# Substitutions in a minibinder against a surface-adhesin protein E-like domain

The target was a surface-adhesin protein E-like domain-containing protein from Burkholderiales, possibly a single domain of it.

Target sequence: MTFLRPALAALILSTPFLPAQAGWTELGGNEQVTFYADFDGVNKSKDAVAIWTLVDSKKPRTYEGKVFSSVRTQFEFQCAGPKVRERETRFHAGAMAAGELVASYKVEEPAWEPVTGGTVKDALAQELCKPAAAK

Starting minibinder, 93 residues: MERILKIDDYSFVLFRLEKDEDGLKFLEASVYRIINGTPVLEEEYVIYSEEEFELFLDILKEKFPDDEDFEEVIEQIRNIWDEFWLSIVLSFI

A model of the two together, with the target as the first chain:
Amino acid sequence: MTFLRPALAALILSTPFLPAQAGWTELGGNEQVTFYADFDGVNKSKDAVAIWTLVDSKKPRTYEGKVFSSVRTQFEFQCAGPKVRERETRFHAGAMAAGELVASYKVEEPAWEPVTGGTVKDALAQELCKPAAAK
Amino acid sequence: MERILKIDDYSFVLFRLEKDEDGLKFLEASVYRIINGTPVLEEEYVIYSEEEFELFLDILKEKFPDDEDFEEVIEQIRNIWDEFWLSIVLSFI
Repeated sequence: MTFLRPALAALILSTPFLPAQAGWTELGGNEQVTFYADFDGVNKSKDAVAIWTLVDSKKPRTYEGKVFSSVRTQFEFQCAGPKVRERETRFHAGAMAAGELVASYKVEEPAWEPVTGGTVKDALAQELCKPAAAK
Repeated sequence: MERILKIDDYSFVLFRLEKDEDGLKFLEASVYRIINGTPVLEEEYVIYSEEEFELFLDILKEKFPDDEDFEEVIEQIRNIWDEFWLSIVLSFI
């Protein structure tokens, strides 16, 4: 039975309701979380490229007495390397960055770290740092 | 990042956020016993997931039965896990 092919292909090619057009592209997940990135919100500078990601937790979690269900993280990539750092983290009460912003942390000069091979961040770095994307 | 948690007068756990050879992060839980005033490492646990964390808690419950304050210790360990959880998850993405 090939239930997924016709519906998926038709919807992706012809409909404006695709989640990627709404800003969040699903990158993967496990039993605890689903990961997304906002490729429409990529911010390029001379030496780096920034992208917002979203961790959507499948159940509410608690951090420092605050309950959240999703977290947006702005990663910044240096394509030479490549290297990555976390610039800002925003905790949301609801799924998919909905509801109250319950906590926010911004680091003025975060340390750069090597990108770990075989991760979603590695795939993001490769995509954001492609010659066509970088040029 | 480290956290030390006293279990009782003779035992504590040191929690550390560590990174493996592939750059993935995990919580290392090192259980110590105090023998003649000296901390002695009894066992270390490597925790990458919620499932492994719950197994670690089950092991601790077997090691420290009948402790009246142990439920409060477990709650504190869960709060510590919540503090490390996001860093570990982010290392996998």

The site combined a largely hydrophobic face of the target's β-strands with nearby charged side chains. The binder's second helix laid Trp85, Leu86 and Val89 against a patch formed by target Val33, Phe68, Val71 and Phe91, while its terminal Ile93 met target Phe35 and Val120. Binder Glu50 and Asp82 formed salt bridges with target Arg61, and binder Lys19 paired with target Glu113.

All structures and binding outcomes here were computed, not measured. Each trial was compared with its parent, the best design up to that point.

## Trial 1: E50I+D82L+S91K

E50I+D82L+S91K was predicted to be strongly affinity-reducing. Binder Glu50 and Asp82 had both paired with target Arg61, whereas Ser91 only grazed target Thr119 and Lys121. The variant could not be placed reliably on the target. Removing both of the arginine's acidic partners was a plausible cause, although the three substitutions were not separated.

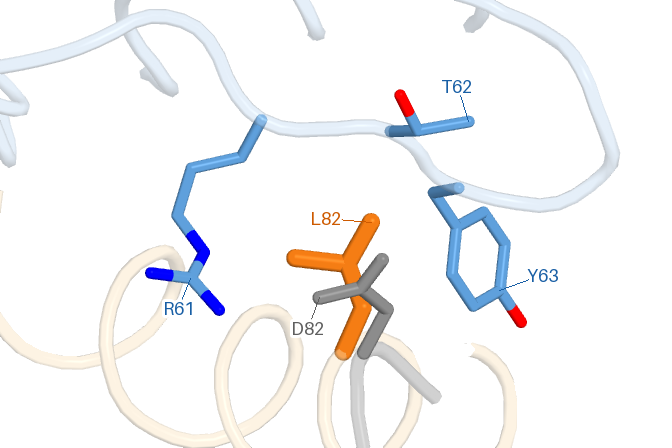
D82L overlaid on the parent's pose, with the old side chain in gray, the new in orange, and target Arg61, Thr62 and Tyr63 in blue. Only one of the repeated predictions is pictured each time, with dashes for its possible hydrogen bonds; the text follows the consensus of the predictions, so the two can differ.

## Trial 2: V13I+W85L

V13I+W85L was flagged for a large drop in predicted affinity. Binder Trp85 had hydrogen-bonded to target Gln32 and rested against target Val33, Arg61 and Phe68, while Val13, in the binder's second strand, made no lasting contact. No dependable complex emerged. Leucine lacks both the broad ring and the hydrogen-bond donor of tryptophan, which made W85L the likelier cause.

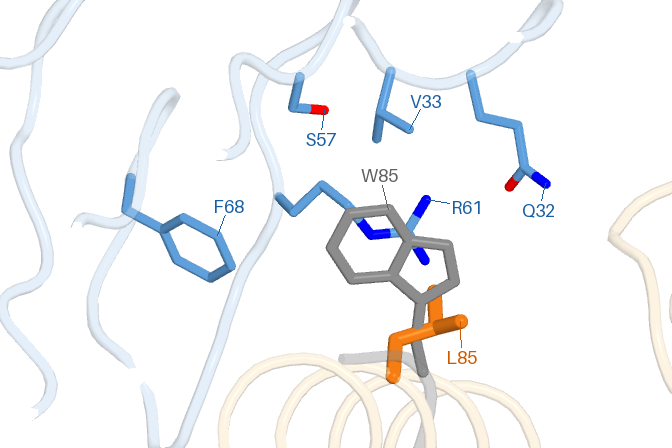
W85L overlaid on the parent's pose, among target Gln32, Val33, Arg61 and Phe68.

## Trial 3: R33K+L90N

The modeled change was R33K+L90N, and it appeared to impair binding severely. Binder Arg33, in the third strand, had no persistent target contact, and Leu90 made a backbone hydrogen bond to target Lys121. The variant's placement was uncertain. Asparagine can make the same backbone bond, so these contacts did not explain the loss.

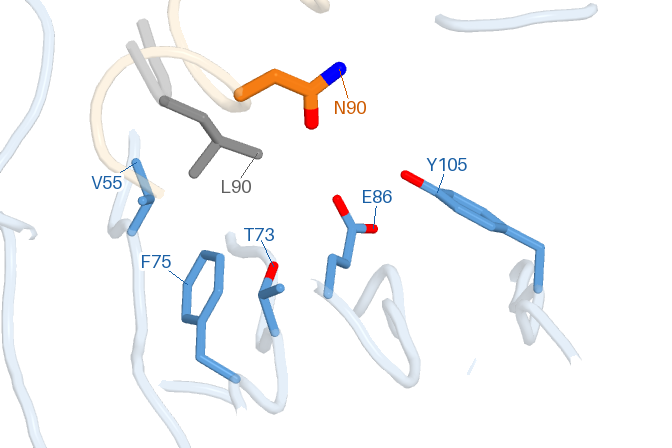
L90N near target Val55, Thr73, Phe75, Glu86 and Tyr105.

## Trial 4: L27M+Y48A+W85F

When L27M+Y48A+W85F went into the binder, predicted affinity fell. Neither Leu27, in the binder's third strand, nor its loop residue Tyr48 had steadily touched the target. Phenylalanine kept an aromatic ring at position 85 but could not donate tryptophan's hydrogen bond to target Gln32. That may have mattered, as may effects on the binder's fold, but there was no trustworthy pose to inspect.

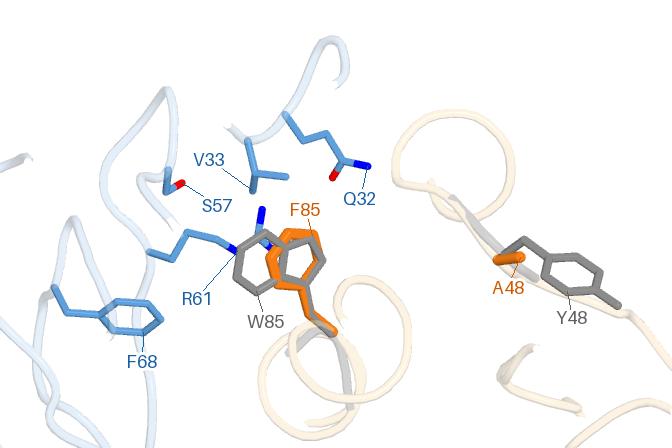
W85F and Y48A overlaid on the parent's pose, with target Gln32, Val33, Arg61 and Phe68.

## Trial 5: E50Q

Relative to the parent, E50Q made a far poorer predicted binder. Glu50, in the binder's first helix, had formed a salt bridge with target Arg61. Glutamine has nearly the same shape but no charge, and this change alone left the complex unresolved. The negative charge therefore seemed to be what counted.

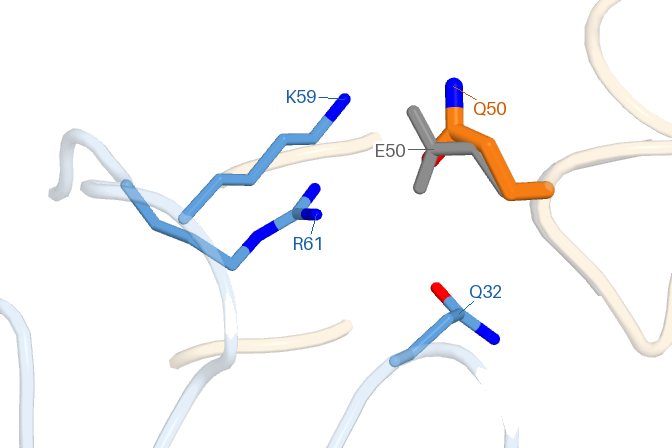
E50Q overlaid on the parent's pose, beside target Gln32, Lys59 and Arg61.

## Trial 6: I93E

I93E was computed to be sharply affinity-reducing. The binder's terminal isoleucine had nestled against target Phe35 and Val120, with a hydrogen bond between its backbone and that of target Lys121. The variant found no convincing position, probably because a carboxylate is costly to bury against hydrophobic side chains.

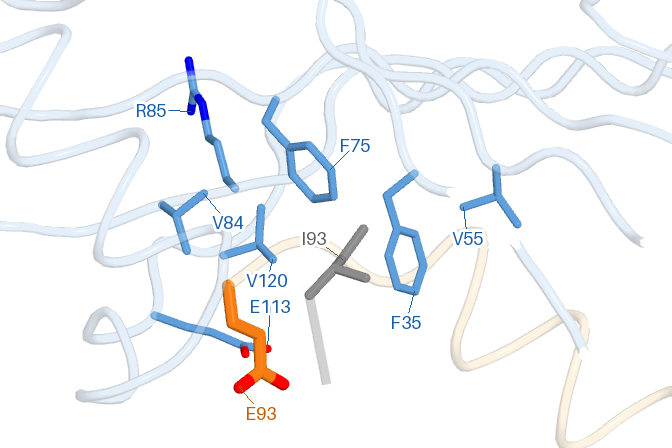
I93E overlaid on the parent's pose, near target Phe35, Val55, Phe75 and Val120.

## Trial 7: L90A

For L90A, the affinity prediction pointed down. The backbone hydrogen bond from binder position 90 to target Lys121 survived, so it could not account for the decline. Alanine may simply have filled too little space between the helix and the target.

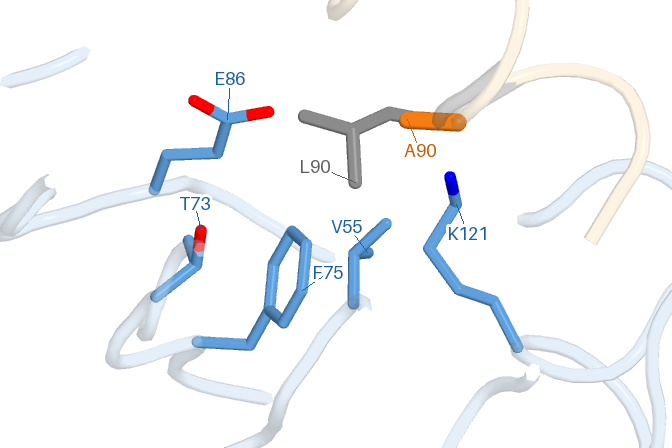
L90A with target Val55, Thr73, Phe75 and Lys121.

## Trial 8: E50I

E50I was modeled alone, and it appeared to weaken binding greatly. Isoleucine could not replace the salt bridge from binder Glu50 to target Arg61, and no reliable pose remained. This substitution was thus enough to produce a loss like that in trial 1, leaving the effects of D82L and S91K unknown.

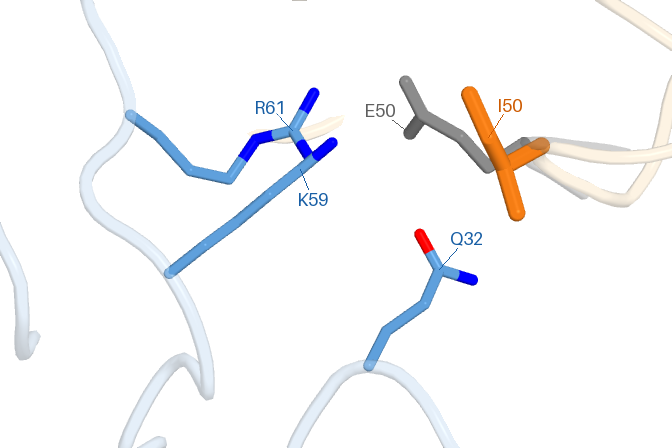
E50I overlaid on the parent's pose, beside target Gln32, Lys59 and Arg61.

## Trial 9: K19M+E50N+L90A

With K19M+E50N+L90A in the binder, expected affinity fell steeply. The substitutions removed the charges that paired with target Glu113 and Arg61, and repeated the unfavorable shortening at binder position 90. The binding arrangement became uncertain. With so much changed, the value of Lys19, in the binder's second strand, could not be judged.

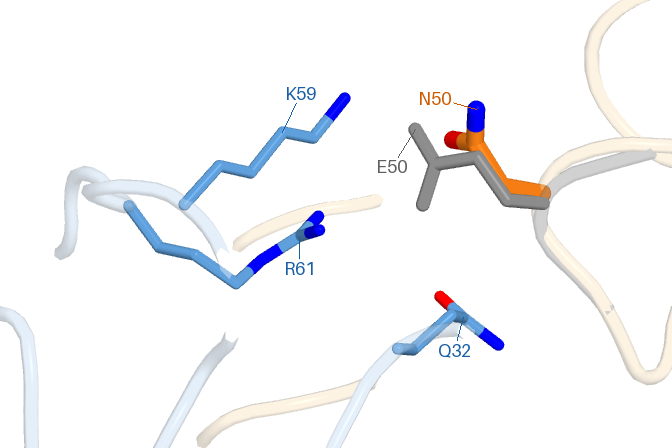
E50N overlaid on the parent's pose, beside target Gln32, Lys59 and Arg61.

## Trial 10: W81Y+L90I

Compared with the parent, W81Y+L90I gave a roughly equivalent predicted binder. Binder position 81 only brushed target Arg61 with either ring. Ile90 kept the backbone bond to target Lys121 and added packing against target Phe75, but the pair brought no clear net benefit. The starting design remained the parent.

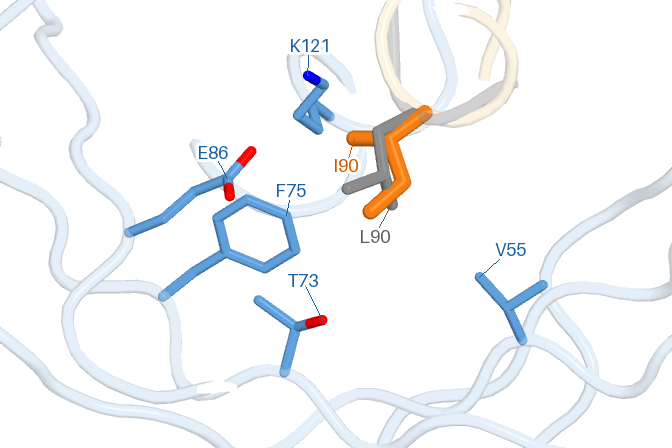
L90I with target Val55, Thr73, Phe75 and Lys121.

## Trial 11: L86I

L86I was predicted to be affinity-enhancing. In the binder's second helix, Leu86 had contacted target Val71 and Phe91, and isoleucine kept both while also reaching target Val55. Binder Trp85 gained packing against target Ser57, as did binder Leu90 against target Thr73. Branching closer to the backbone apparently suited this hydrophobic patch and helped seat the helix. The variant became the parent.

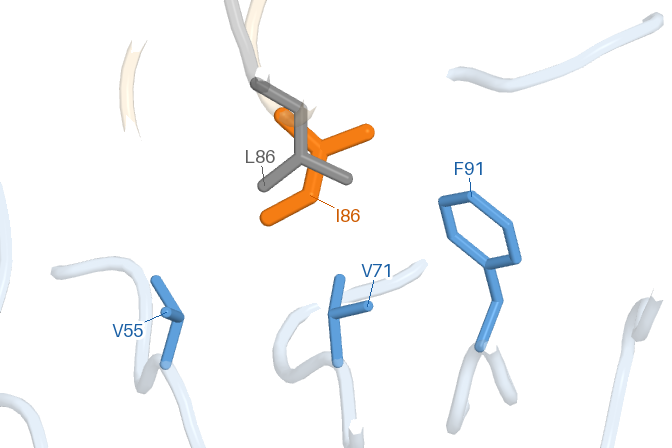
L86I against target Val55, Val71 and Phe91.

## Trial 12: L55E+E83S

For L55E+E83S, the affinity prediction pointed up. Binder position 55, in the first helix, had no regular target contact before or after. Binder Glu83 had leaned on target Tyr63, whereas serine only skimmed target Thr62 and Tyr63. The contacts offered no clear reason for the gain. Both substitutions were carried forward.

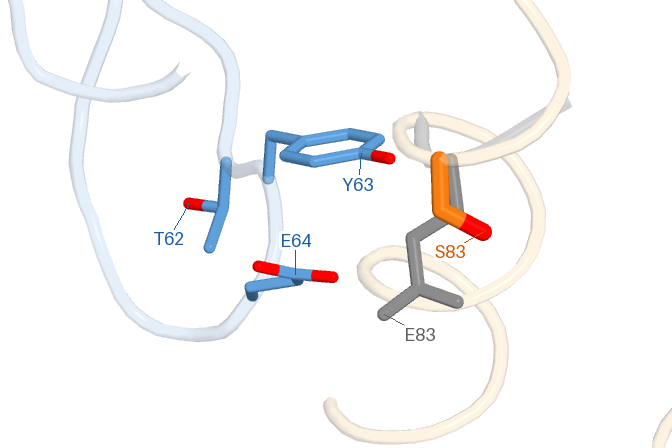
E83S beside target Thr62, Tyr63 and Glu64.

## Trial 13: E50Q+E51R+I86V

The model of E50Q+E51R+I86V suggested severely impaired binding. In this parent, binder Glu50 bridged to target Lys59 and Arg61 and lay against target Gln32, which binder Glu51 touched lightly. The variant had no credible pose. E50Q had already been damaging alone. An arginine next to it might also have repelled the basic patch, and valine might have covered target Val55, Val71 and Phe91 less fully.

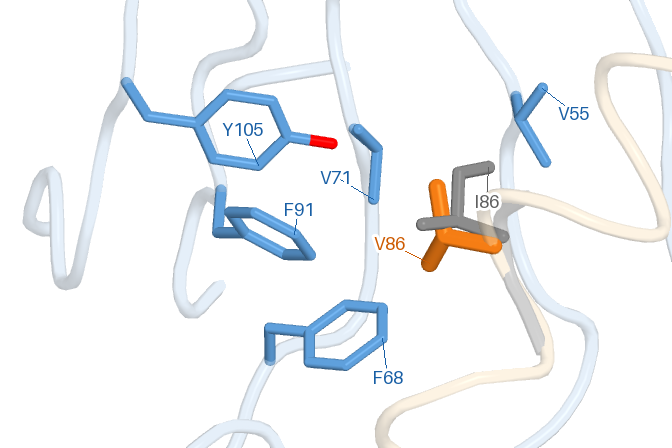
I86V with target Val55, Phe68, Val71 and Phe91.

## Trial 14: S87F+I93A

When S87F+I93A was introduced, computed affinity dropped sharply. Binder Ser87 had scarcely reached target Tyr105, while phenylalanine packed against both it and target Tyr63. Binder Ala93 kept target Phe35 but lost Val120. Other contacts came and went, with binder Glu50 losing its salt bridge to target Lys59. Together with I93E, this suggested a need for hydrophobic bulk at the terminus, although S87F may have contributed.

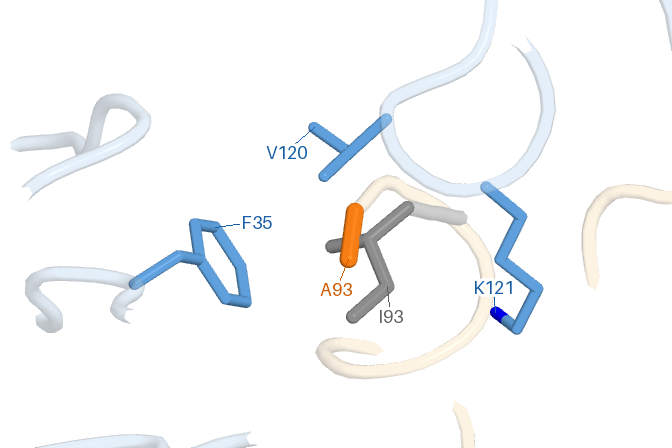
I93A with target Phe35, Val120 and Lys121.

## Trial 15: D22N+S87K+L90N

Relative to the parent, D22N+S87K+L90N made a better predicted binder. Binder Lys87 lay along target Tyr105 and hydrogen-bonded to it, where serine had hardly made contact. Binder Asn90 exchanged leucine's packing against target Thr73 for a hydrogen bond, retaining the contacts with target Phe75 and Lys121. Binder loop position 22 stayed in marginal contact with target Thr116.

Pairing with the two target hydroxyl residues plausibly helped, but no substitution was isolated. L90N had also been part of the large loss in trial 3, so either its effect depended on context or R33K caused that loss. All three substitutions here were carried forward.

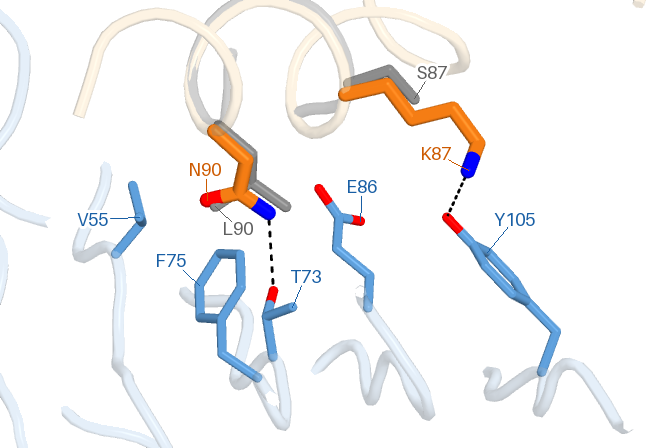
L90N and S87K with target Thr73, Phe75 and Tyr105.

## Trial 16: I86L+N90R+F92I

I86L+N90R+F92I was predicted to be strongly affinity-reducing. Binder Arg90 hydrogen-bonded to target Thr73 and Thr89 and formed a salt bridge with target Glu86, but no longer packed against target Phe75. Binder Leu86 gave up target Val55, and Ile92 lost phenylalanine's contact with target Leu4.

The binder also shifted. Despite gains at target Gln32 and Val33, it lost the salt bridge to target Lys59 and some packing at target Arg61 and Thr62. The new contacts apparently could not offset a poorer overall fit, and the parent was retained.

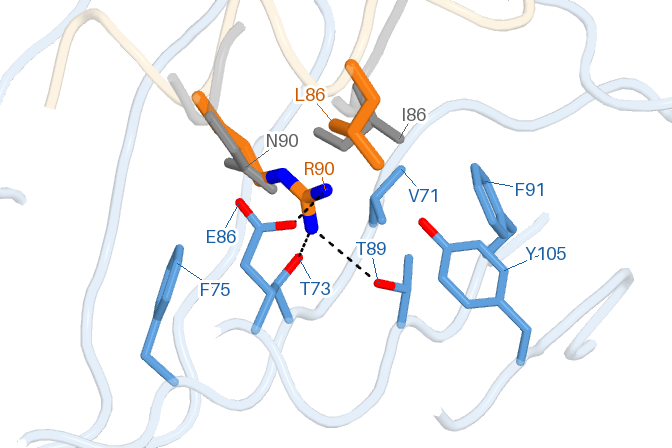
N90R and I86L with target Val71, Thr73, Glu86, Thr89 and Phe91.

## What the target wants from a binder

The best design came from trial 15 and carried D22N+L55E+E83S+L86I+S87K+L90N. It was predicted to bind far better than the start, with a confidently modeled interface.

Final sequence: MERILKIDDYSFVLFRLEKDENGLKFLEASVYRIINGTPVLEEEYVIYSEEEFEEFLDILKEKFPDDEDFEEVIEQIRNIWDSFWIKIVNSFI

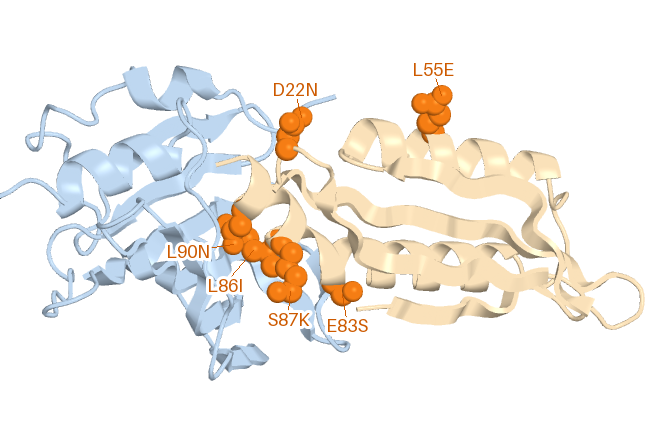
The whole final complex, with the target in pale blue, the binder in pale orange, and side chains that differ from the start as orange spheres.

The predictions favored a helix with well-fitted hydrophobic side chains: Trp85 against target Val33, Arg61 and Phe68, Ile86 over target Val55, Val71 and Phe91, and Ile93 just beyond the helix against target Phe35 and Val120. Shape mattered, since isoleucine outperformed leucine at binder position 86. Binder Val89 and Phe92 extended this surface, though neither was tested alone.

They also favored a negative charge at binder position 50, facing target Lys59 and Arg61. Binder Asp82 and Lys19 kept further salt bridges whose individual worth remained unknown. Lys87 and Asn90 were favored as part of a combination that supplied hydrogen bonds to target Tyr105 and Thr73.

The predictions argued against neutralizing binder Glu50, placing an acid at position 93 or trimming position 90 to alanine. Less directly, they disfavored smaller side chains at 85 and 93. Added contacts were no guarantee of stronger predicted binding, particularly when established ones were lost in exchange.